Mutants of a minibinder against S-adenosylmethionine decarboxylase proenzyme

The target was S-adenosylmethionine decarboxylase proenzyme from an Aerophobetes bacterium.

Target sequence: MRRRDNFGLHIVSDLYGCHPERMGNMEEIERVMKTAVKKANLTEIKSYFHQFEPYDGVTGFVLLAESHIAVHTWPEYGYVSLDVYSCGSPDSSFSAHKRIVDFFKPEKISTNIFKRGKLDESHSRTNIETISQRT

Starting binder sequence: SELELSDEEIERLFQAVVAALEEVNRRSENFGDGDPADKAEAKRAKERAFGEYARRLAIYSAAMRLPDDPGERRARVRRVRADLAQL

A model of the two together, with the target as the first chain:
């Protein structure tokens, strides 16, 4: 096992061109996010989901023993913001991310990955490549 | 070791997953204007890129969850190495 030099993987995605039906269904969004947590071997502590009028936007988060997952949907714009952060195994963060993105089926996605708590003061906010410089 | 993946092998798998996500980003940036045939091909290219992300993630997850049984573990390590060599 590699020696750890950070305290978690934070995957931040902007999803565009999502179908309104998938963004305005709070019950289905809740089900999908909780399934993603279970399938990723993450531990839910608590969750909260709220739906707004008049466009049925949903704000949801799942508090994890390992950090959190959060989603905000904007059906009127076809936009979803997605945060997946876990201090557990990095594959858990990717697993939850992939399942949630597959549910929303965006036409366009922009994803950034950050290793949190790096020991050498480097804080990668650039896209994916910066994270890969570890030896 | 036939029962363990090295730190370097684990890092290569992580980097392979990251690279696949970068390709999804690039294909999503090209998902735009044009005639219907170009849009359809861009959509298929994006779907293929996301499929590759899923495939590489499966390999990485298998590497991070090695079984306890020595025979199964040895087979898993061998399979992961074969998959890694193809990346």
């Amino acid at each position: 096992m590699r020696r750890r030099d950070n305290f978690g993987l934070h995957i931040v995605s902007d999803l565009y061109g999502c179908h309104p039906e998938r963004m305005g269904n709070m019950e289905e969004i809740e089900r999908v996010m909780k399934t993603a947590v279970k399938k990723a071997n993450l531990t839910e502590i608590k969750s909260y989901f709220h739906q707004f009028e008049p466009y049925d936007g949903v704000t949801g988060f799942v508090l994890l023993a390992e950090s959190h997952i959060a989603v905000h949907t904007w059906p009127e714009y076809g936009y979803v913001s997605l945060d997946v952060y876990s201090c557990g195994s990095p594959d858990s963060s990717f697993s939850a991310h992939k399942r949630i993105v597959d549910f929303f089926k965006p036409e366009k996605i922009s994803t950034n990955i950050f290793k949190r708590g790096k020991l050498d003061e480097s804080h990668s906010r650039t896209n994916i490549e910066t994270i890969s410089q570890r030896t | 070791s036939e029962l363990e993946l090295s730190d370097e092998e684990i890092e290569r798998l992580f980097q392979a997953v990251v690279a696949a996500l970068e390709e999804v980003n690039r294909r999503s940036e090209n998902f735009g204007d044009g005639d219907p045939a170009d849009k359809a091909e861009a959509k298929r290219a994006k779907e293929r890129a996301f499929g590759e992300y899923a495939r590489r993630l499966a390999i990485y997850s298998a590497a991070m969850r090695l079984p306890d049984d020595p025979g199964e573990r040895r087979a898993r390590v061998r399979r992961v190495r074969a998959d890694l060599a193809q990346l």

All structures and binding outcomes below were computed predictions, and none was measured experimentally.

With G32Y, the predicted affinity of the binder rose sharply over that of the starting design. The glycine, in helix 1, had made no stable contact, whereas the tyrosine lay against target Y16, G17, E107 and K108, probably covering unused surface. Binder D33 gained a salt bridge to target K108, although binder Y53 lost its hydrogen bonds. This mutant became the working design.

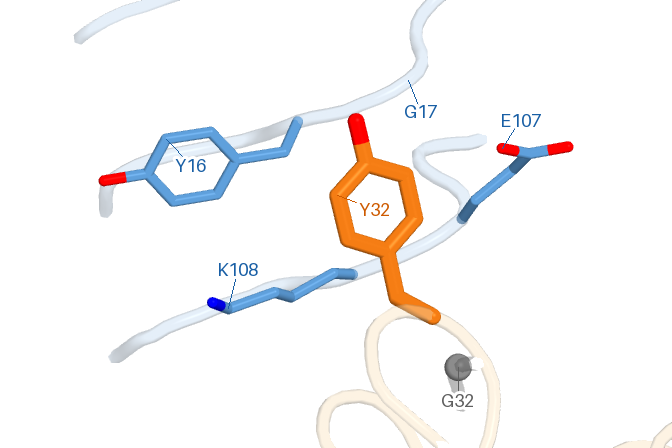
G32Y with target Y16, G17, E107 and K108, showing the old residue in gray, the new in orange and the target's in blue. Only one of the repeated predictions is pictured each time, with dashes for its possible hydrogen bonds; the discussion ignores those that don't recur across predictions.

The mutation Y60L, in helix 2, brought a steep decline in predicted binding. The tyrosine had rested against target P90, D91 and F94, and the mutant could not be placed reliably on the target. Leucine may have been too small to cover this patch.

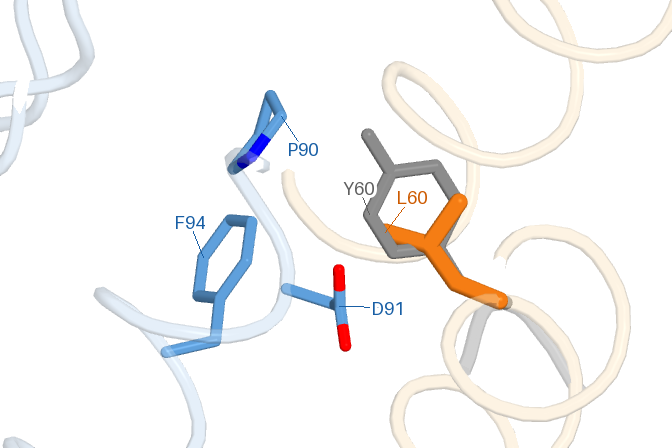
Y60L overlaid on the earlier design's pose, with target P90, D91 and F94.

Modelled with the target, the Y32R mutant appeared to bind more weakly than the working design. Arginine kept contact with target Y16 and K108 and formed a salt bridge with E107, but no longer reached G17. The charge pair apparently did not compensate for the aromatic ring.

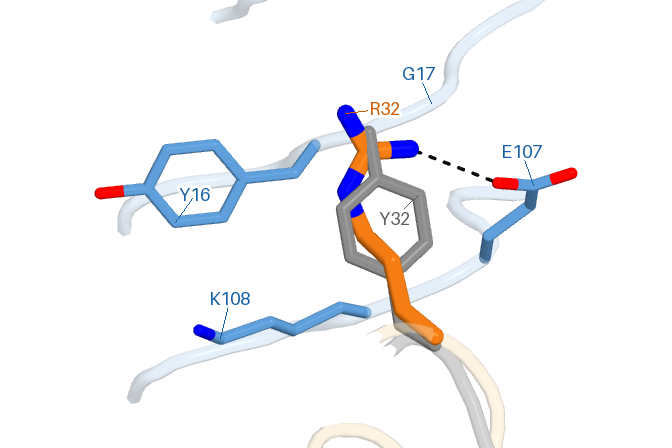
Y32R with target Y16, G17, E107 and K108.

For D33V, the prediction was worse binding. Valine at this helix 1 position still touched target K108 but could not keep the aspartate's salt bridge, suggesting that the negative charge was useful there.

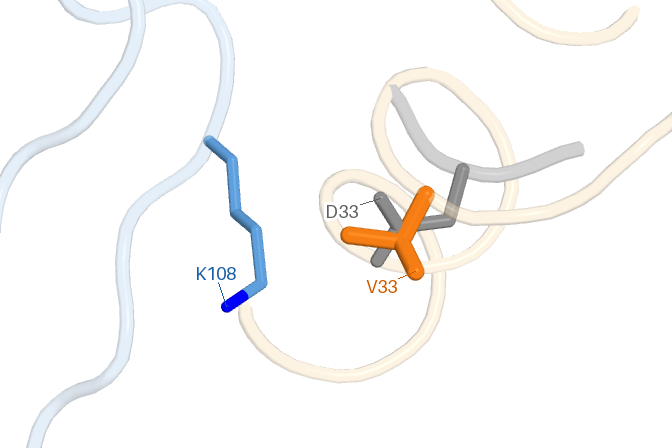
D33V with target K108.

In silico, the affinity of the L57V mutant improved over the working design. Leucine, in helix 2, had contacted target F94 and K98, while valine contacted F94 and S95. Binder Y53 regained hydrogen bonds to target H97 and the F94 backbone, so the smaller side chain may have let the helix settle more favorably. L57V was carried forward.

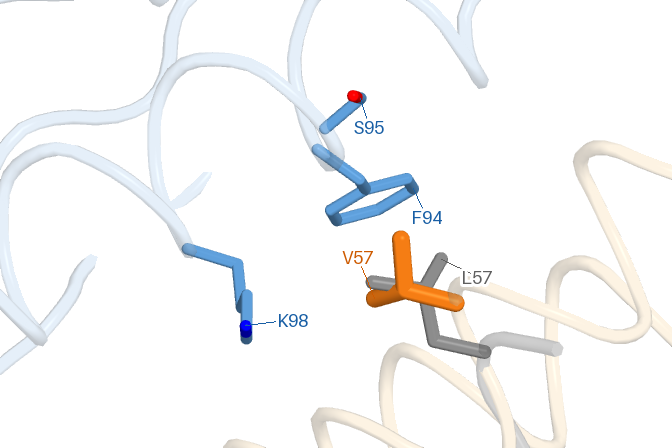
L57V with target F94, S95 and K98.

The K46L mutant was predicted to perform far worse than the working design. The helix 2 lysine had lain against target E107, and with leucine no dependable binding arrangement emerged. A positive side chain probably suited this acidic neighbor better than a hydrophobic one.

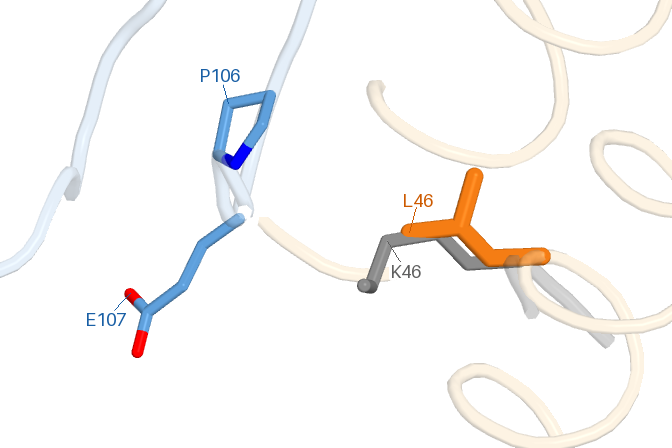
K46L with target P106 and E107.

With D7E, K46I and Y60W together, predicted affinity fell sharply. Binder D7 had formed a salt bridge with target R2, K46 had contacted target E107, and Y60 had covered target P90, D91 and F94. The mutant's placement was uncertain and no single mutation could be blamed, although the result resembled that of K46L.

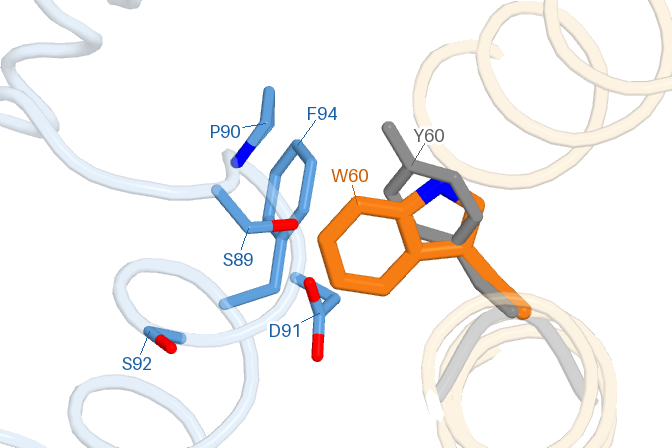
Y60W overlaid on the earlier design's pose, with target S89, P90, D91, S92 and F94.

The mutation F31Y produced essentially no change in computed binding. Either ring at this helix 1 position rested against target E107, and the added hydroxyl found no new partner. The working design was unchanged.

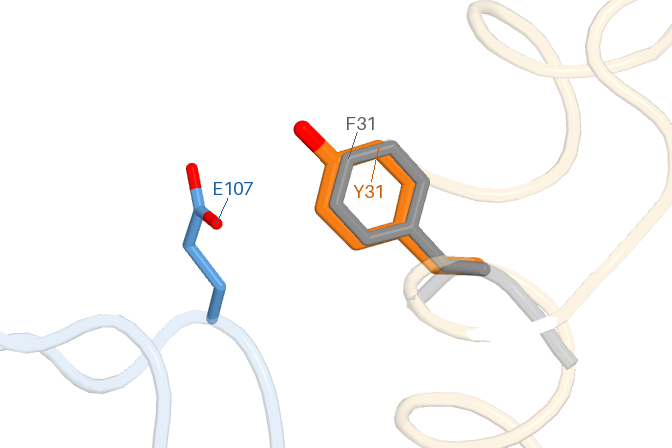
F31Y with target E107.

In the modelled complex, the S61P mutant appeared to be a much weaker binder. Serine had only grazed target D91 and S95, and proline made no lasting contact. Binder F50, V57 and M64 also lost contact with target D102, S95 and D91, respectively. Proline lacks the backbone amide hydrogen that a helix uses, so it probably distorted helix 2.

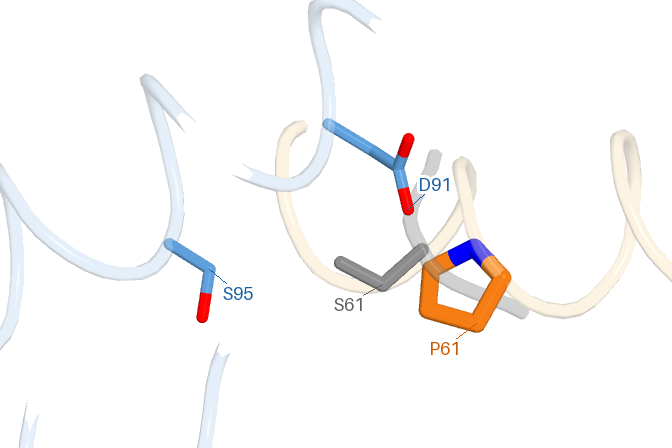
S61P with target D91 and S95.

For V17I, F31Y and F50E combined, the prediction was far worse binding. Binder I17 still met target F94, and Y31 only brushed target E107. Binder F50 had lain against target V101 and D102, but glutamate held neither. An acid facing this hydrophobic and acidic surface was a plausible cause, though it was not tested alone.

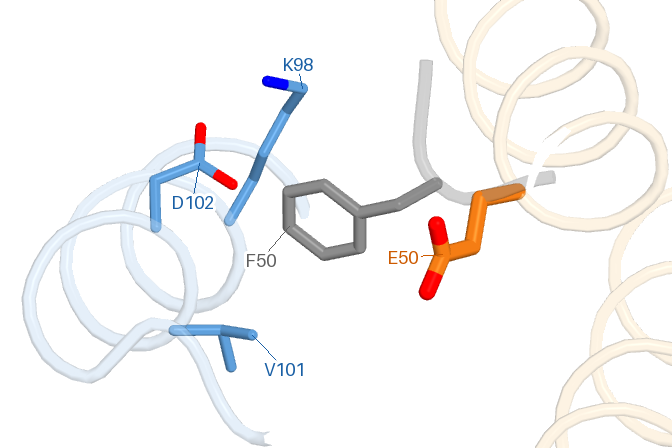
F50E with target K98, V101 and D102.

The computed affinity of the mutant carrying S28Q, K43N and Y53L declined greatly relative to the working design. Binder S28 had hydrogen-bonded to the backbone of target I109, and Y53 had fitted against target F94, H97 and K98, whereas binder K43 had no regular partner. No reliable complex was obtained, so the likely roles of positions 28 and 53 remained unresolved.

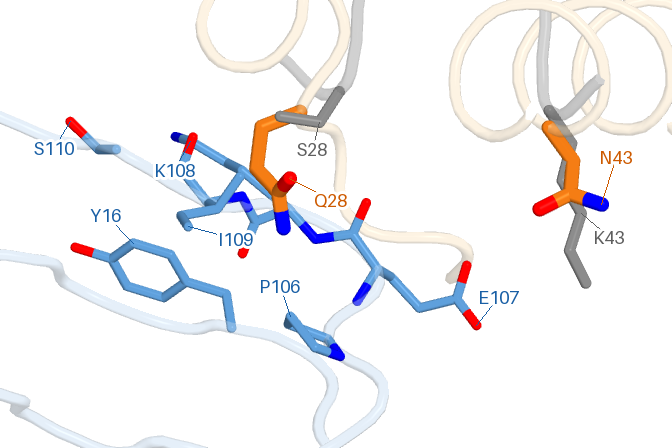
S28Q and K43N overlaid on the earlier design's pose, with target Y16 and P106 through S110.

Against the target, the Y60E mutant was predicted to perform far worse than the working design. As with Y60L, its position on the target was undetermined. Both results pointed to a need for the ring against target P90 and F94, and glutamate may also have been repelled by target D91.

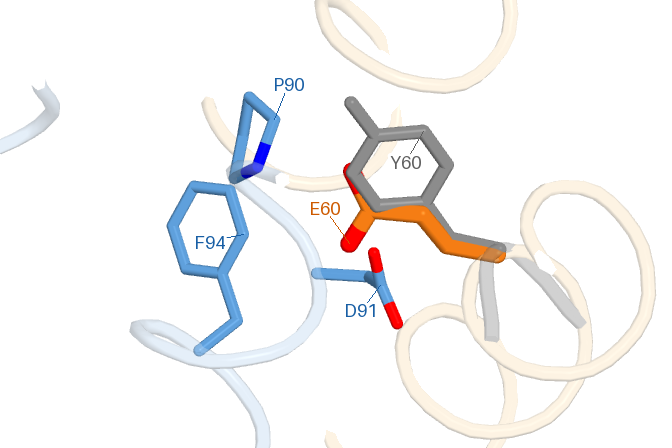
Y60E overlaid on the earlier design's pose, with target P90, D91 and F94.

With N25S, Y32R and M64V, expected affinity dropped steeply. Binder N25 had hydrogen-bonded to the backbone of target T111, Y32 had covered target Y16, E107 and K108, and M64 had touched target D91. The new contacts could not be assigned with confidence. Y32R had been unfavorable alone, but its share of this loss was unknown.

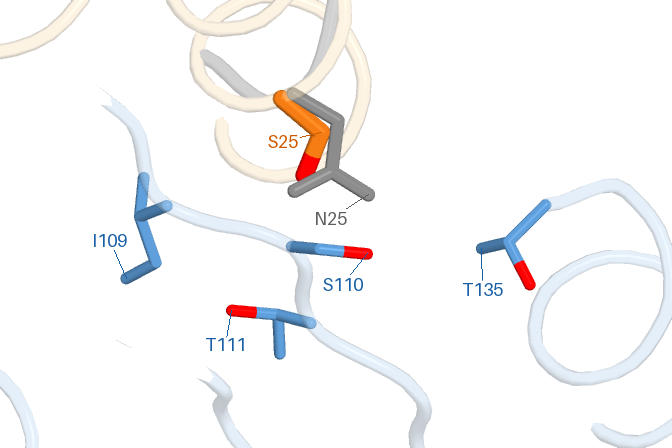
N25S overlaid on the earlier design's pose, with target I109, S110, T111 and T135.

The mutations F31Y, A54S and A58D together improved predicted binding. Binder Y31 kept the contact with target E107. In helix 2, S54 replaced alanine's nonpolar contact with a hydrogen bond to target K98, and D58 formed a salt bridge to the same lysine from a previously unengaged position. Because F31Y alone had been neutral, this polar pair probably supplied the gain. All three mutations entered the working design.

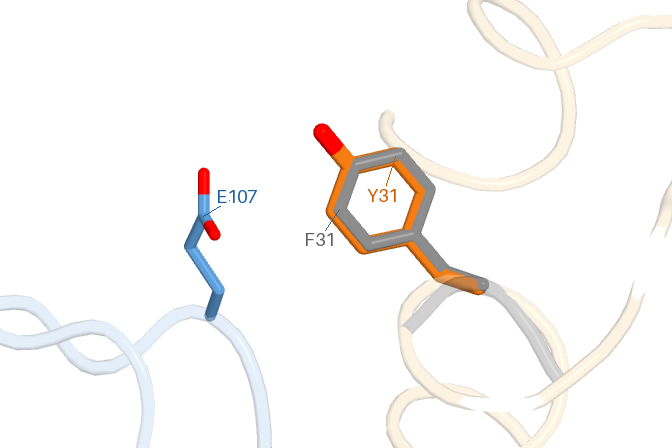
F31Y with target E107.

When modelled, the mutant carrying S6Q, S28G and R65P seemed a weaker binder. In the binder's loops, position 6 lost a marginal contact with target R2, and position 65 lost contact with target N41. Glycine at 28 gave up the hydrogen bond to the target I109 backbone and may have loosened helix 1. These effects were not separated.

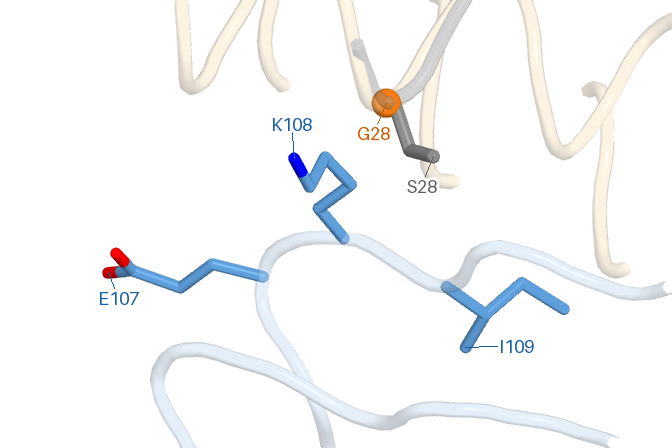
S28G with target E107, K108 and I109.

For D7Y, the prediction was about the same binding. This helix 1 position exchanged its salt bridge with target R2 for glancing contacts with target R2 and D5, suggesting that the bridge contributed little. The mutation was not kept.

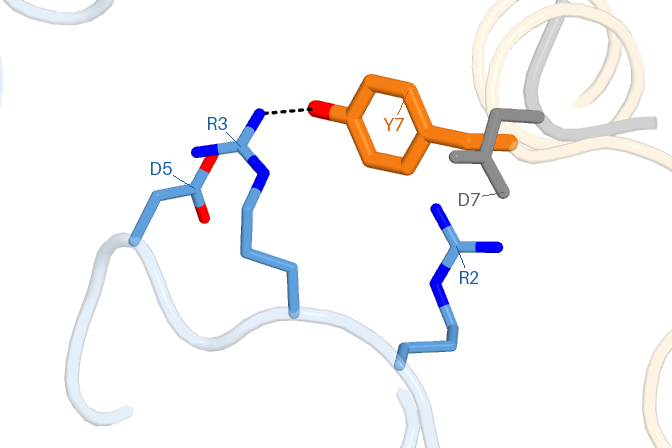
D7Y with target R2, R3 and D5.

In silico, the affinity of the D58Y mutant declined relative to the working design. Tyrosine lost the salt bridge to target K98 and found no stable partner. Binder S54 also lost its hydrogen bond to that lysine and V57 its contact with it, suggesting that the aspartate had helped hold K98 in place.

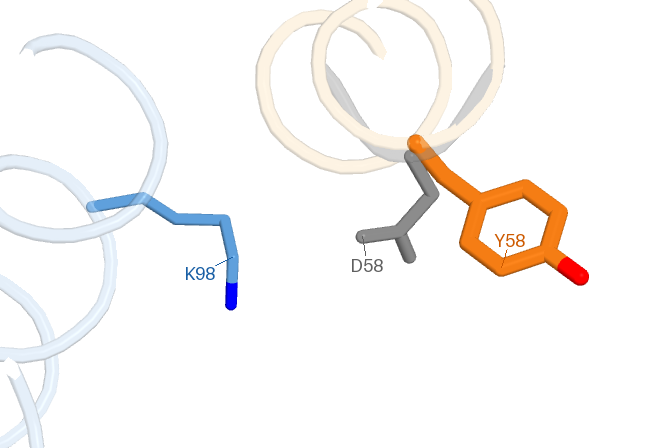
D58Y with target K98.

The V17K mutant was predicted to perform far worse than the working design. Lysine, in helix 1, still touched target F94, but binder F14 lost contact with target P90 and binder Y60 with target F94. A long, charged side chain probably disturbed this hydrophobic cluster.

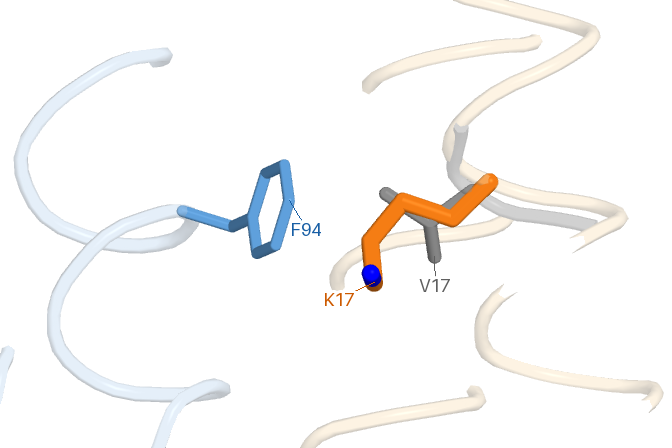
V17K with target F94.

The best design overall carried F31Y, G32Y, A54S, L57V and A58D. Its interface was modelled with confidence, and its predicted binding was far better than that of the starting design.

Final binder sequence: SELELSDEEIERLFQAVVAALEEVNRRSENYYDGDPADKAEAKRAKERAFGEYSRRVDIYSAAMRLPDDPGERRARVRRVRADLAQL

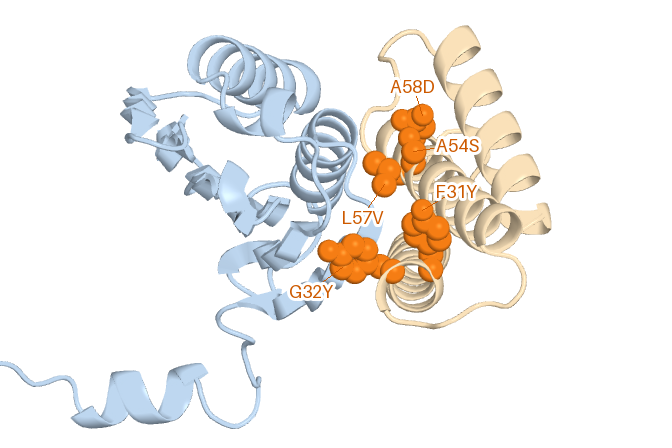
The final complex, with the target in pale blue, the binder in pale orange and side chains that differ from the start as orange spheres.

Overall, the predictions favored a binder that surrounded target F94 with aromatic and compact hydrophobic side chains, namely F14, V17, Y53, V57 and Y60. Near target Y16, E107 and K108, they favored tyrosine at binder position 32, an acid at 33 and lysine at 46. Target K98 was best matched by serine at 54 together with aspartate at 58. Binder N25 and S28 hydrogen-bonded to the backbone of a target strand, and binder F50 covered target V101, although these positions, like Y53, were changed only in combination. Binder positions 7 and 31 tolerated tyrosine. The predictions disfavored leucine or glutamate at 60, lysine at 17, uncharged replacements at 33, 46 and 58, and proline at 61 within helix 2.